# Shaping a minibinder against ribonuclease VapC

Our target was ribonuclease VapC from the TACK group of archaea.

Target sequence: MAWLVETDIVLAAINPKDPKHREARQIINQLTGIHLSPYTLIEIDLLIRSENLKILDQEKFWQKLAQALQYHEIRTLPPRPEYHKTAYRLREKHGLTYFDSLHAATAITEKLALISYDEKAYQNLPELKYKHPTTISKG

The starting design was a helical minibinder of 71 residues.

Starting sequence: MTLEELADELVEKAKRAFENGEDPDDVYDEVEEILKKYPKKIQRELRLALFEFFEDSDDPDLSLFFLIELN

Backbone model:
């Protein structure tokens, strides 16, 4: 099975002070075939710009994140207009927020199982294979 | 103890733990217990020293952890 990890998994995995850090790290270390949507990088960048993610050195952060993604064999997917088409439909039909709709649309289009802590956003989307991290770390 | 001496001690502690095969999360936790005792300005300088030491490590995760300030 191939996976898409949502931005919340990446954020938990890179921040040792996150209460979900160790579980997110276990998932990244346990699974193979992990992907990111292209929008995760934008979402992280916006969090840094808004100071909701505080980084001591931004240039070094992006360099190290690239190395960590490679080390863990996590592949970032390229953006596709098809993801935006599907994301718009998901927002109209299910009321997802902007980035949630893009992550879900990417996973649906690429037939990946989406891993995220955000059950409210994803668990009731019939086209999406959704997994909560705890069902993976305990299984 | 000077800031340089403190940084050297902390780097050496983290280095030994990492070389003994400790999980990066465990190495970070040991270092954090020491860091949190100091003012934020000192913590920032110590984190940068730790980052610089681990920057060329084969495992990028520990150096990445030292770049995260809050959250």
């Amino acid at each position: 099975m191939a996976w898409l990890v949502e931005t919340d998994i990446v954020l938990a995995a890179i921040n040792p002070k996150d209460p979900k850090h160790r579980e997110a790290r276990q998932i990244i270390n346990q699974l193979t075939g992990i992907h990111l949507s292209p929008y995760t990088l934008i979402e992280i960048d916006l969090l840094i710009r808004s100071e909701n993610l505080k980084i001591l050195d931004q240039e070094k952060f992006w360099q190290k994140l690239a190395q960590a993604l490679q080390y863990h064999e996590i592949r970032t997917l390229p953006p596709r207009p098809e993801y935006h088409k599907t994301a718009y439909r998901l927002r109209e039909k299910h009321g997802l927020t902007y980035f949630d709709s893009l992550h879900a649309a990417t996973a649906i289009t690429e037939k990946l199982a989406l891993i995220s802590y955000d059950e409210k956003a994803y668990q009731n989307l019939p086209e999406l294979k959704y997994k909560h991290p705890t069902t993976i770390s305990k299984g | 103890m000077t800031l340089e001496e403190l940084a050297d001690e902390l780097v050496e502690k983290a280095k030994r733990a990492f070389e003994n095969g400790e999980d990066p999360d465990d190495v970070y936790d040991e270092v954090e217990e020491i860091l949190k005792k100091y003012p934020k300005k000192i913590q920032r300088e110590l984190r940068l020293a730790l980052f610089e030491f681990f920057e060329d490590s084969d495992d990028p995760d520990l150096s990445l952890f030292f770049l995260i300030e809050l959250n």

The site on the target combined hydrophobic residues, including Ile14, Leu56 and Phe61, with basic ones: Lys17, Arg22, Arg25, Lys60 and Lys64. Every structure here was computed, and every outcome reflects a predicted interface score, not a measured affinity. Each variant was built on the working design, the best so far, and compared with it.

## Helix 3 and the flanking loops

We began with E55K+F66Y+L70V. Binder Glu55 formed a salt bridge with target Lys60 and a backbone hydrogen bond to target Lys64, while Phe66 and Leu70 grazed target Leu56 and Asn15, respectively. Predicted binding was essentially unchanged, so the starting design stayed. Binder Glu52 took over the salt bridge, perhaps compensating, and Val70 rested against target Lys17.

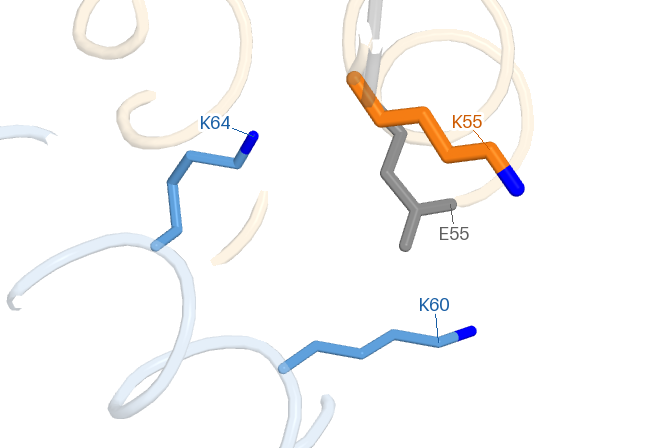
E55K with target Lys60 and Lys64, showing the old side chain in gray, the new one in orange and target residues in blue. In every panel, a dashed line is a polar contact in that particular model; some don't hold up in repeat predictions, and the text doesn't count them.

R44L replaced a binder arginine that lay against target Leu56. The modelled interaction got weaker. Leucine still touched Leu56, so the contacts offered no clear explanation, though arginine's reach or polar tip may have mattered.

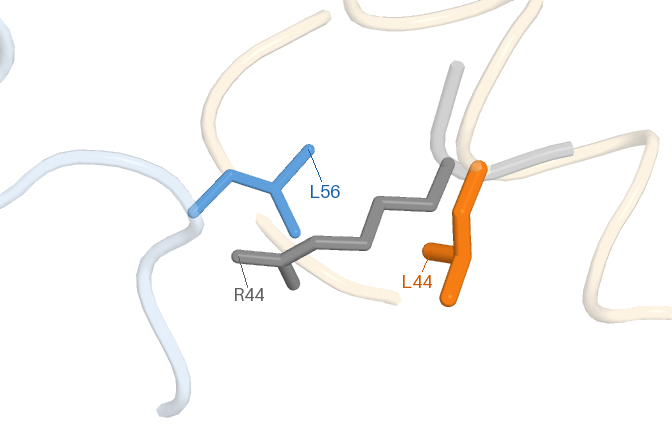
R44L beside target Leu56.

E55K+D59N+E69S revisited binder Glu55, the partner of target Lys60. Binder Asp59 leaned on target Tyr71, and Glu69 touched target Lys54 and Leu56, with a backbone hydrogen bond to the former. This variant was superior by the score and became the working design. Asn59 added a hydrogen bond to Tyr71, Ser69 added contact with target Ile55, and Glu52 again picked up Lys60. The new contacts may have helped, but no substitution could be credited alone.

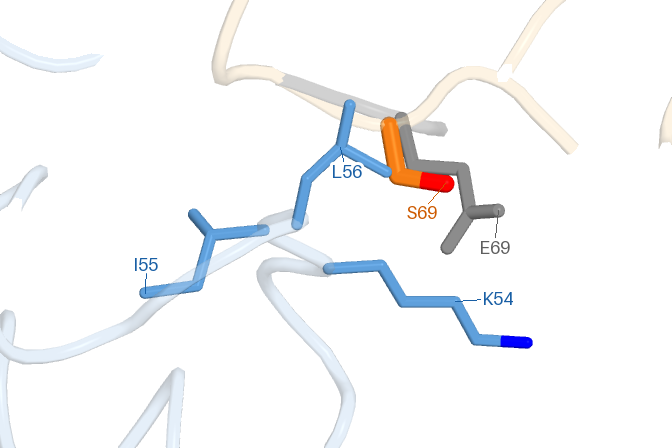
E69S with target Lys54, Ile55 and Leu56.

R47Y changed a binder arginine that touched target Leu56 and, in the starting design, sat near the like charge of target Lys17. Predicted binding was stronger, and the substitution was carried forward. Tyrosine only brushed those residues, but the binder's tail shifted: Ser69 traded target Lys54 for a backbone hydrogen bond to Lys17, and Leu70 met Leu56. Removing a positive charge beside a lysine plausibly contributed.

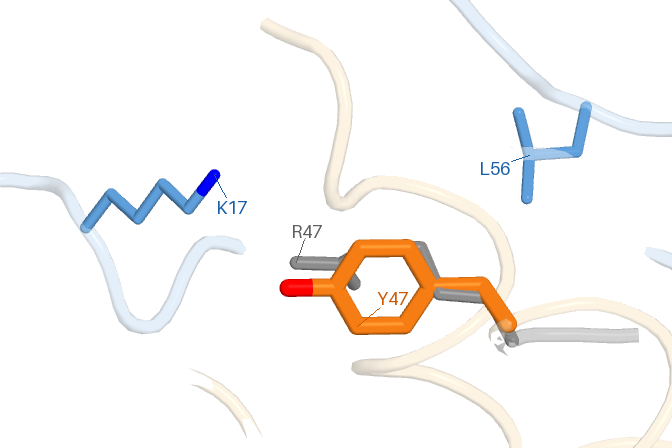
R47Y with target Lys17 and Leu56.

## The prolines of helices 4 and 2

P60N replaced the binder proline at the start of helix 4, which nestled against target Gln67, Ala68 and Tyr71. The variant was inferior by the score. Asparagine hydrogen-bonded to target Lys64 but lost Tyr71, and binder Glu32 lost its salt bridge to target Lys17. Proline's rigid ring probably both fitted this surface and steadied the start of the helix.

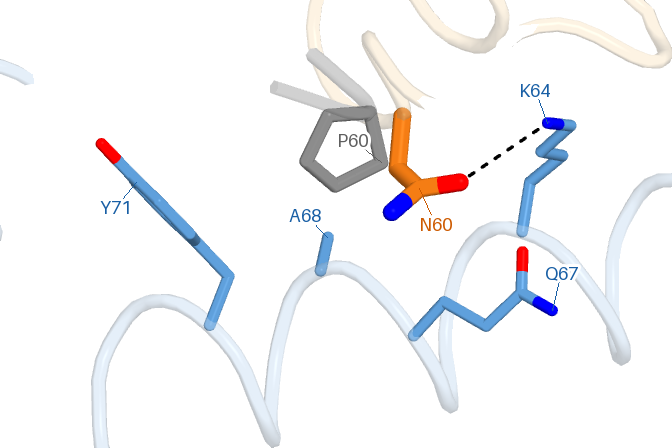
P60N with target Lys64, Gln67, Ala68 and Tyr71.

P24E altered a proline in binder helix 2 that only skimmed target Arg25. The modelled interaction got stronger, giving us a new working design. Glutamate also made little contact, while binder Pro60 gained contact with target Lys64. Longer-range attraction to Arg25 was a possible reason, though the direct contacts did not establish it.

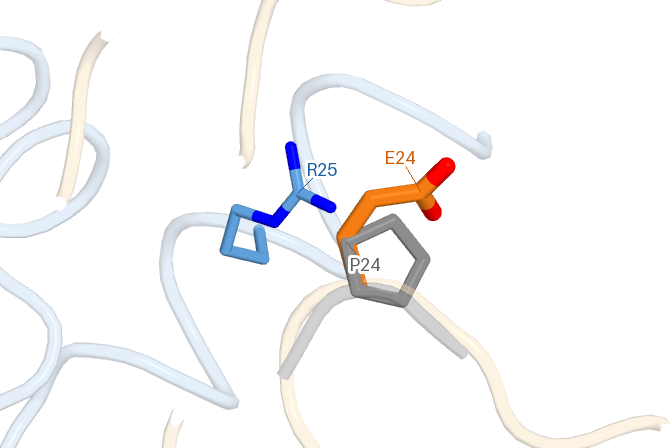
P24E near target Arg25.

## The leucines of helix 4

L67G removed a binder side chain that sat against target Lys60 and Phe61, on a residue whose backbone hydrogen-bonded to target Leu56. Predicted binding was much weaker. The backbone bond survived, but the side-chain contacts vanished. Glycine likely left a cavity and may also have loosened the helix.

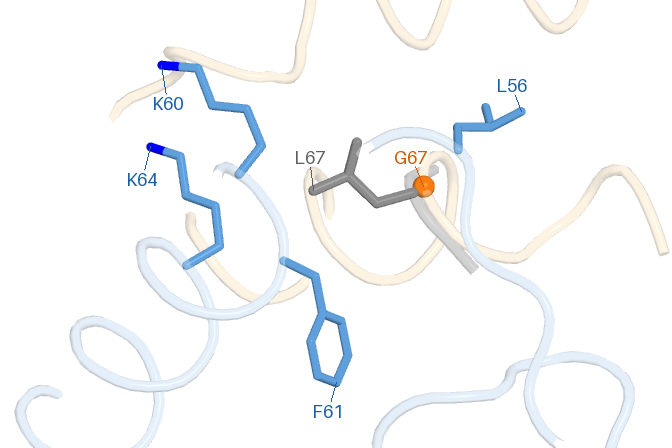
L67G with target Leu56, Lys60, Phe61 and Lys64.

L64N changed the binder leucine tucked among target Ile14, Phe61, Lys64 and Leu65. The modelled interaction weakened sharply. Asparagine retained only Lys64. An amide gives up favorable bonds to water when buried, and this hydrophobic pocket probably offered little in return.

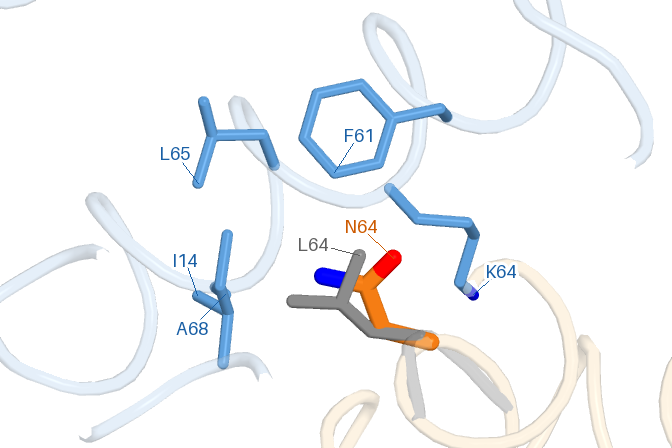
L64N with target Ile14, Phe61, Lys64, Leu65 and Ala68.

## Around the target's lysines and arginines

In D29E+F51W+N59S, binder Asp29 had been paired with target Arg22, Phe51 lay along target Lys60 and Lys64, and Asn59 hydrogen-bonded to target Tyr71. The combination proved inferior by the score. Glu29 kept the salt bridge, but Trp51 lost Lys64, Ser59 scarcely reached Tyr71, and binder Glu52 let go of Lys60. Any of these losses could have contributed.

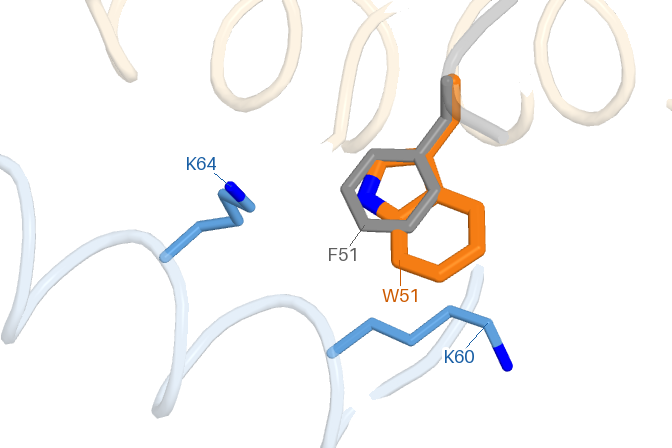
F51W with target Lys60 and Lys64.

E52D shortened the binder acid paired with target Lys60. Predicted binding stayed about level, and we kept Glu52. Aspartate lost the salt bridge, while binder Tyr47 gained a hydrogen bond to target Lys17. Either the bridge was worth little or the new bond offset it.

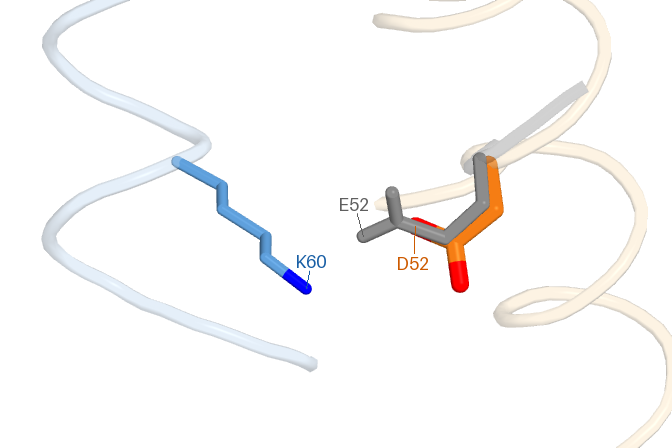
E52D near target Lys60.

D25L+Y28L+D58L introduced leucines at three binder positions. Asp25 had hydrogen-bonded to target His21, touched Arg22 and formed a salt bridge with Arg25; Tyr28 rested on target Pro16, and Asp58 grazed target Tyr71. This variant was far inferior by the score. Both Leu25 and Leu28 touched Pro16, but the polar bonds of position 25 disappeared, as did the links from binder Asp29 to Arg22 and Asn59 to Tyr71. Trading acids for leucines probably suited this basic site poorly, though the individual effects were not separated.

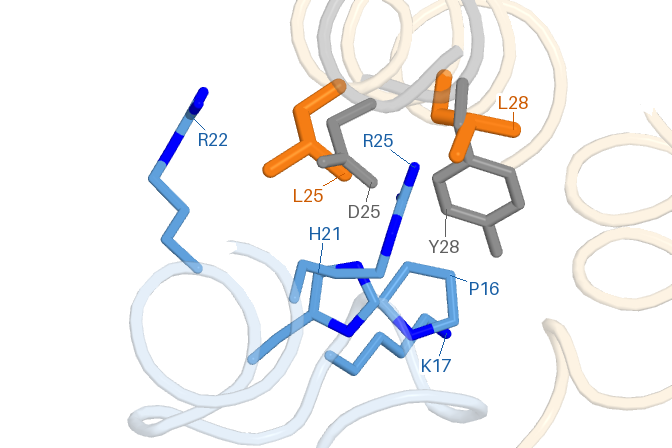
D25L+Y28L with target Pro16, Lys17, His21, Arg22 and Arg25.

E52N+K55R+D58E changed binder Glu52, paired with target Lys60; Lys55, with its backbone hydrogen bond to target Lys64; and Asp58, at the fringe of target Tyr71. The modelled interaction hardly moved, and the working design stood. Asn52 had no stable partner, Arg55 kept the backbone bond, and Glu58 remained peripheral. Again the Lys60 bridge looked dispensable, although binder Tyr47 once more gained its bond to target Lys17.

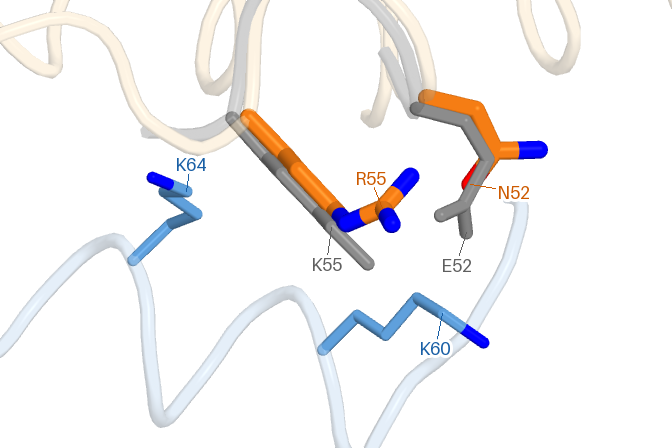
E52N+K55R with target Lys60 and Lys64.

## Helix 4 and its neighbors

L67V put a smaller, branched residue where binder Leu67 met target Lys60 and Phe61 and made its backbone bond to target Leu56. The score was about even, so leucine stayed. Valine lost the backbone bond but kept both side-chain contacts, the reverse of glycine. Together, these variants suggested that hydrophobic filling mattered more here than that hydrogen bond.

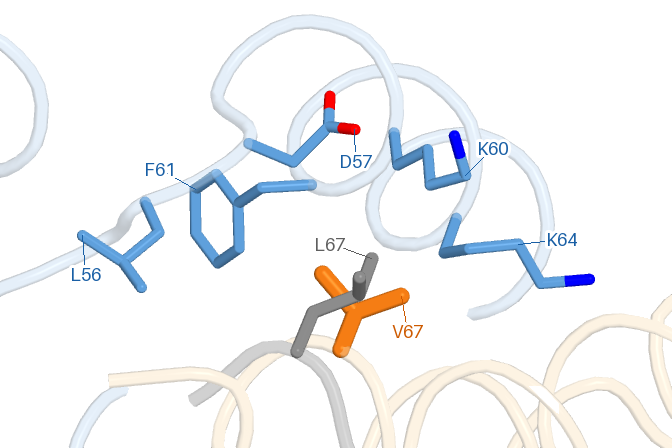
L67V with target Leu56, Asp57, Lys60, Phe61 and Lys64.

Next came F51Y+D61Q+I68H. Binder Phe51 lay along target Lys60 and Lys64, Asp61 bonded to target Arg25 and His72, and Ile68 fitted against target Ile14, Asn15 and Ile55. Predicted binding was far weaker. Tyr51 hydrogen-bonded to target Asp57 but left Lys64, Gln61 kept His72 but lost the Arg25 salt bridge, and His68 exchanged Ile55 for target Leu53. The missing charge and the added polarity on a hydrophobic surface were both plausible causes.

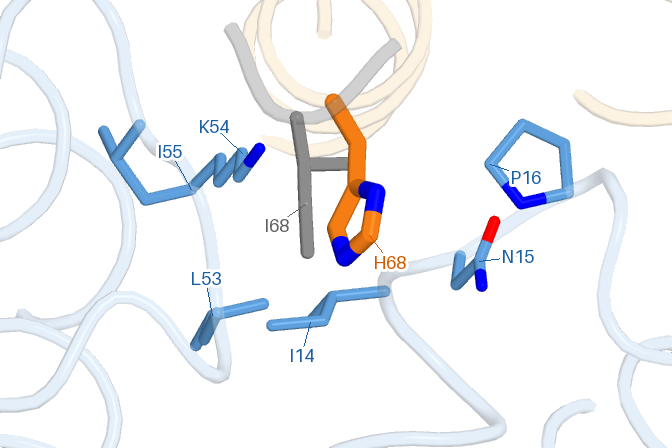
I68H with target Ile14, Asn15, Pro16, Leu53, Lys54 and Ile55.

## Helix 2 beside target Arg25

E24F replaced the binder glutamate that lightly touched target Arg25. The modelled interaction got weaker. Phenylalanine was just as peripheral, and binder Asp61 lost its close packing against Arg25. With glutamate ahead of both proline and phenylalanine, negative charge seemed a likely advantage here.

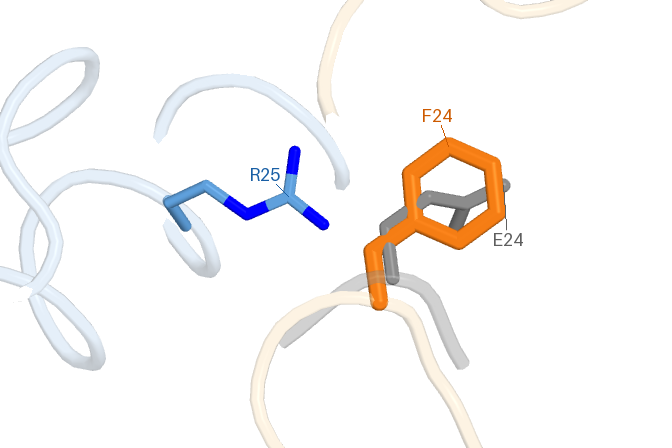
E24F near target Arg25.

D25S changed the binder aspartate that engaged target His21, Arg22 and Arg25. Predicted binding was about the same, and the substitution was not adopted. Serine hydrogen-bonded to His21 and Arg25, while binder Glu24 formed a salt bridge with Arg25. A small polar residue apparently sufficed when a neighbor supplied the charge.

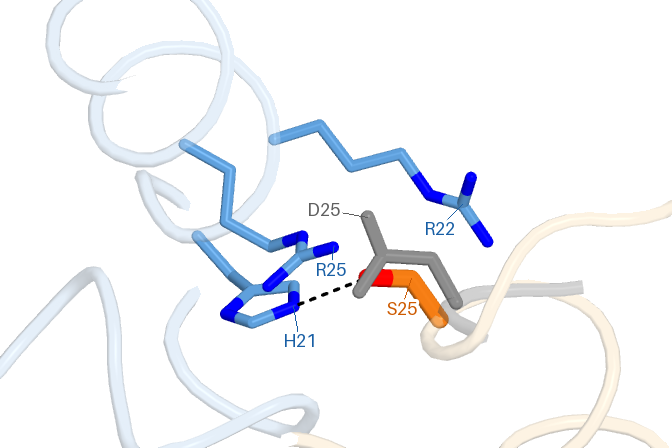
D25S with target His21, Arg22 and Arg25.

## What this target asks of a binder

The best design carried P24E+R47Y+E55K+D59N+E69S. It was far superior to the start by the score, and its interface was predicted with confidence.

Final sequence: MTLEELADELVEKAKRAFENGEDEDDVYDEVEEILKKYPKKIQRELYLALFEFFKDSDNPDLSLFFLISLN

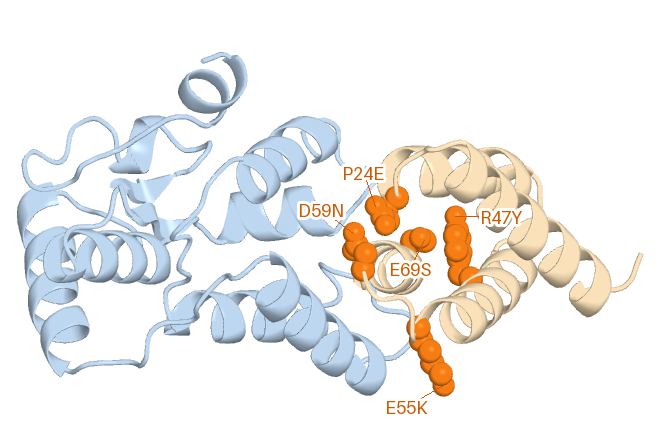
The final complex, with the target in pale blue, the binder in pale orange and side chains differing from the start as orange spheres.

The predictions favored a hydrophobic face on binder helix 4: leucine at 64 in the pocket of target Ile14 and Phe61, leucine or valine at 67, and proline at 60 against target Tyr71. Binder Phe51, Phe65 and Ile68 extended that surface, though none was tested alone.

Around it, they favored acidic or polar groups facing the target's basic residues: glutamate at binder position 24, and aspartate or serine at 25. Binder Asp26, Asp29, Glu32 and Asp61 supplied further salt bridges, whose separate worth remained unknown, whereas the bridge from Glu52 appeared optional. Near target Leu56, tyrosine was preferred to arginine at binder position 47, but arginine to leucine at 44. Binder Lys55, Asn59 and Ser69 were supported only as a set.

Above all, the predictions argued against emptying the hydrophobic core of the interface, putting a polar side chain into its pocket, or replacing the acids around its rim with hydrophobic residues.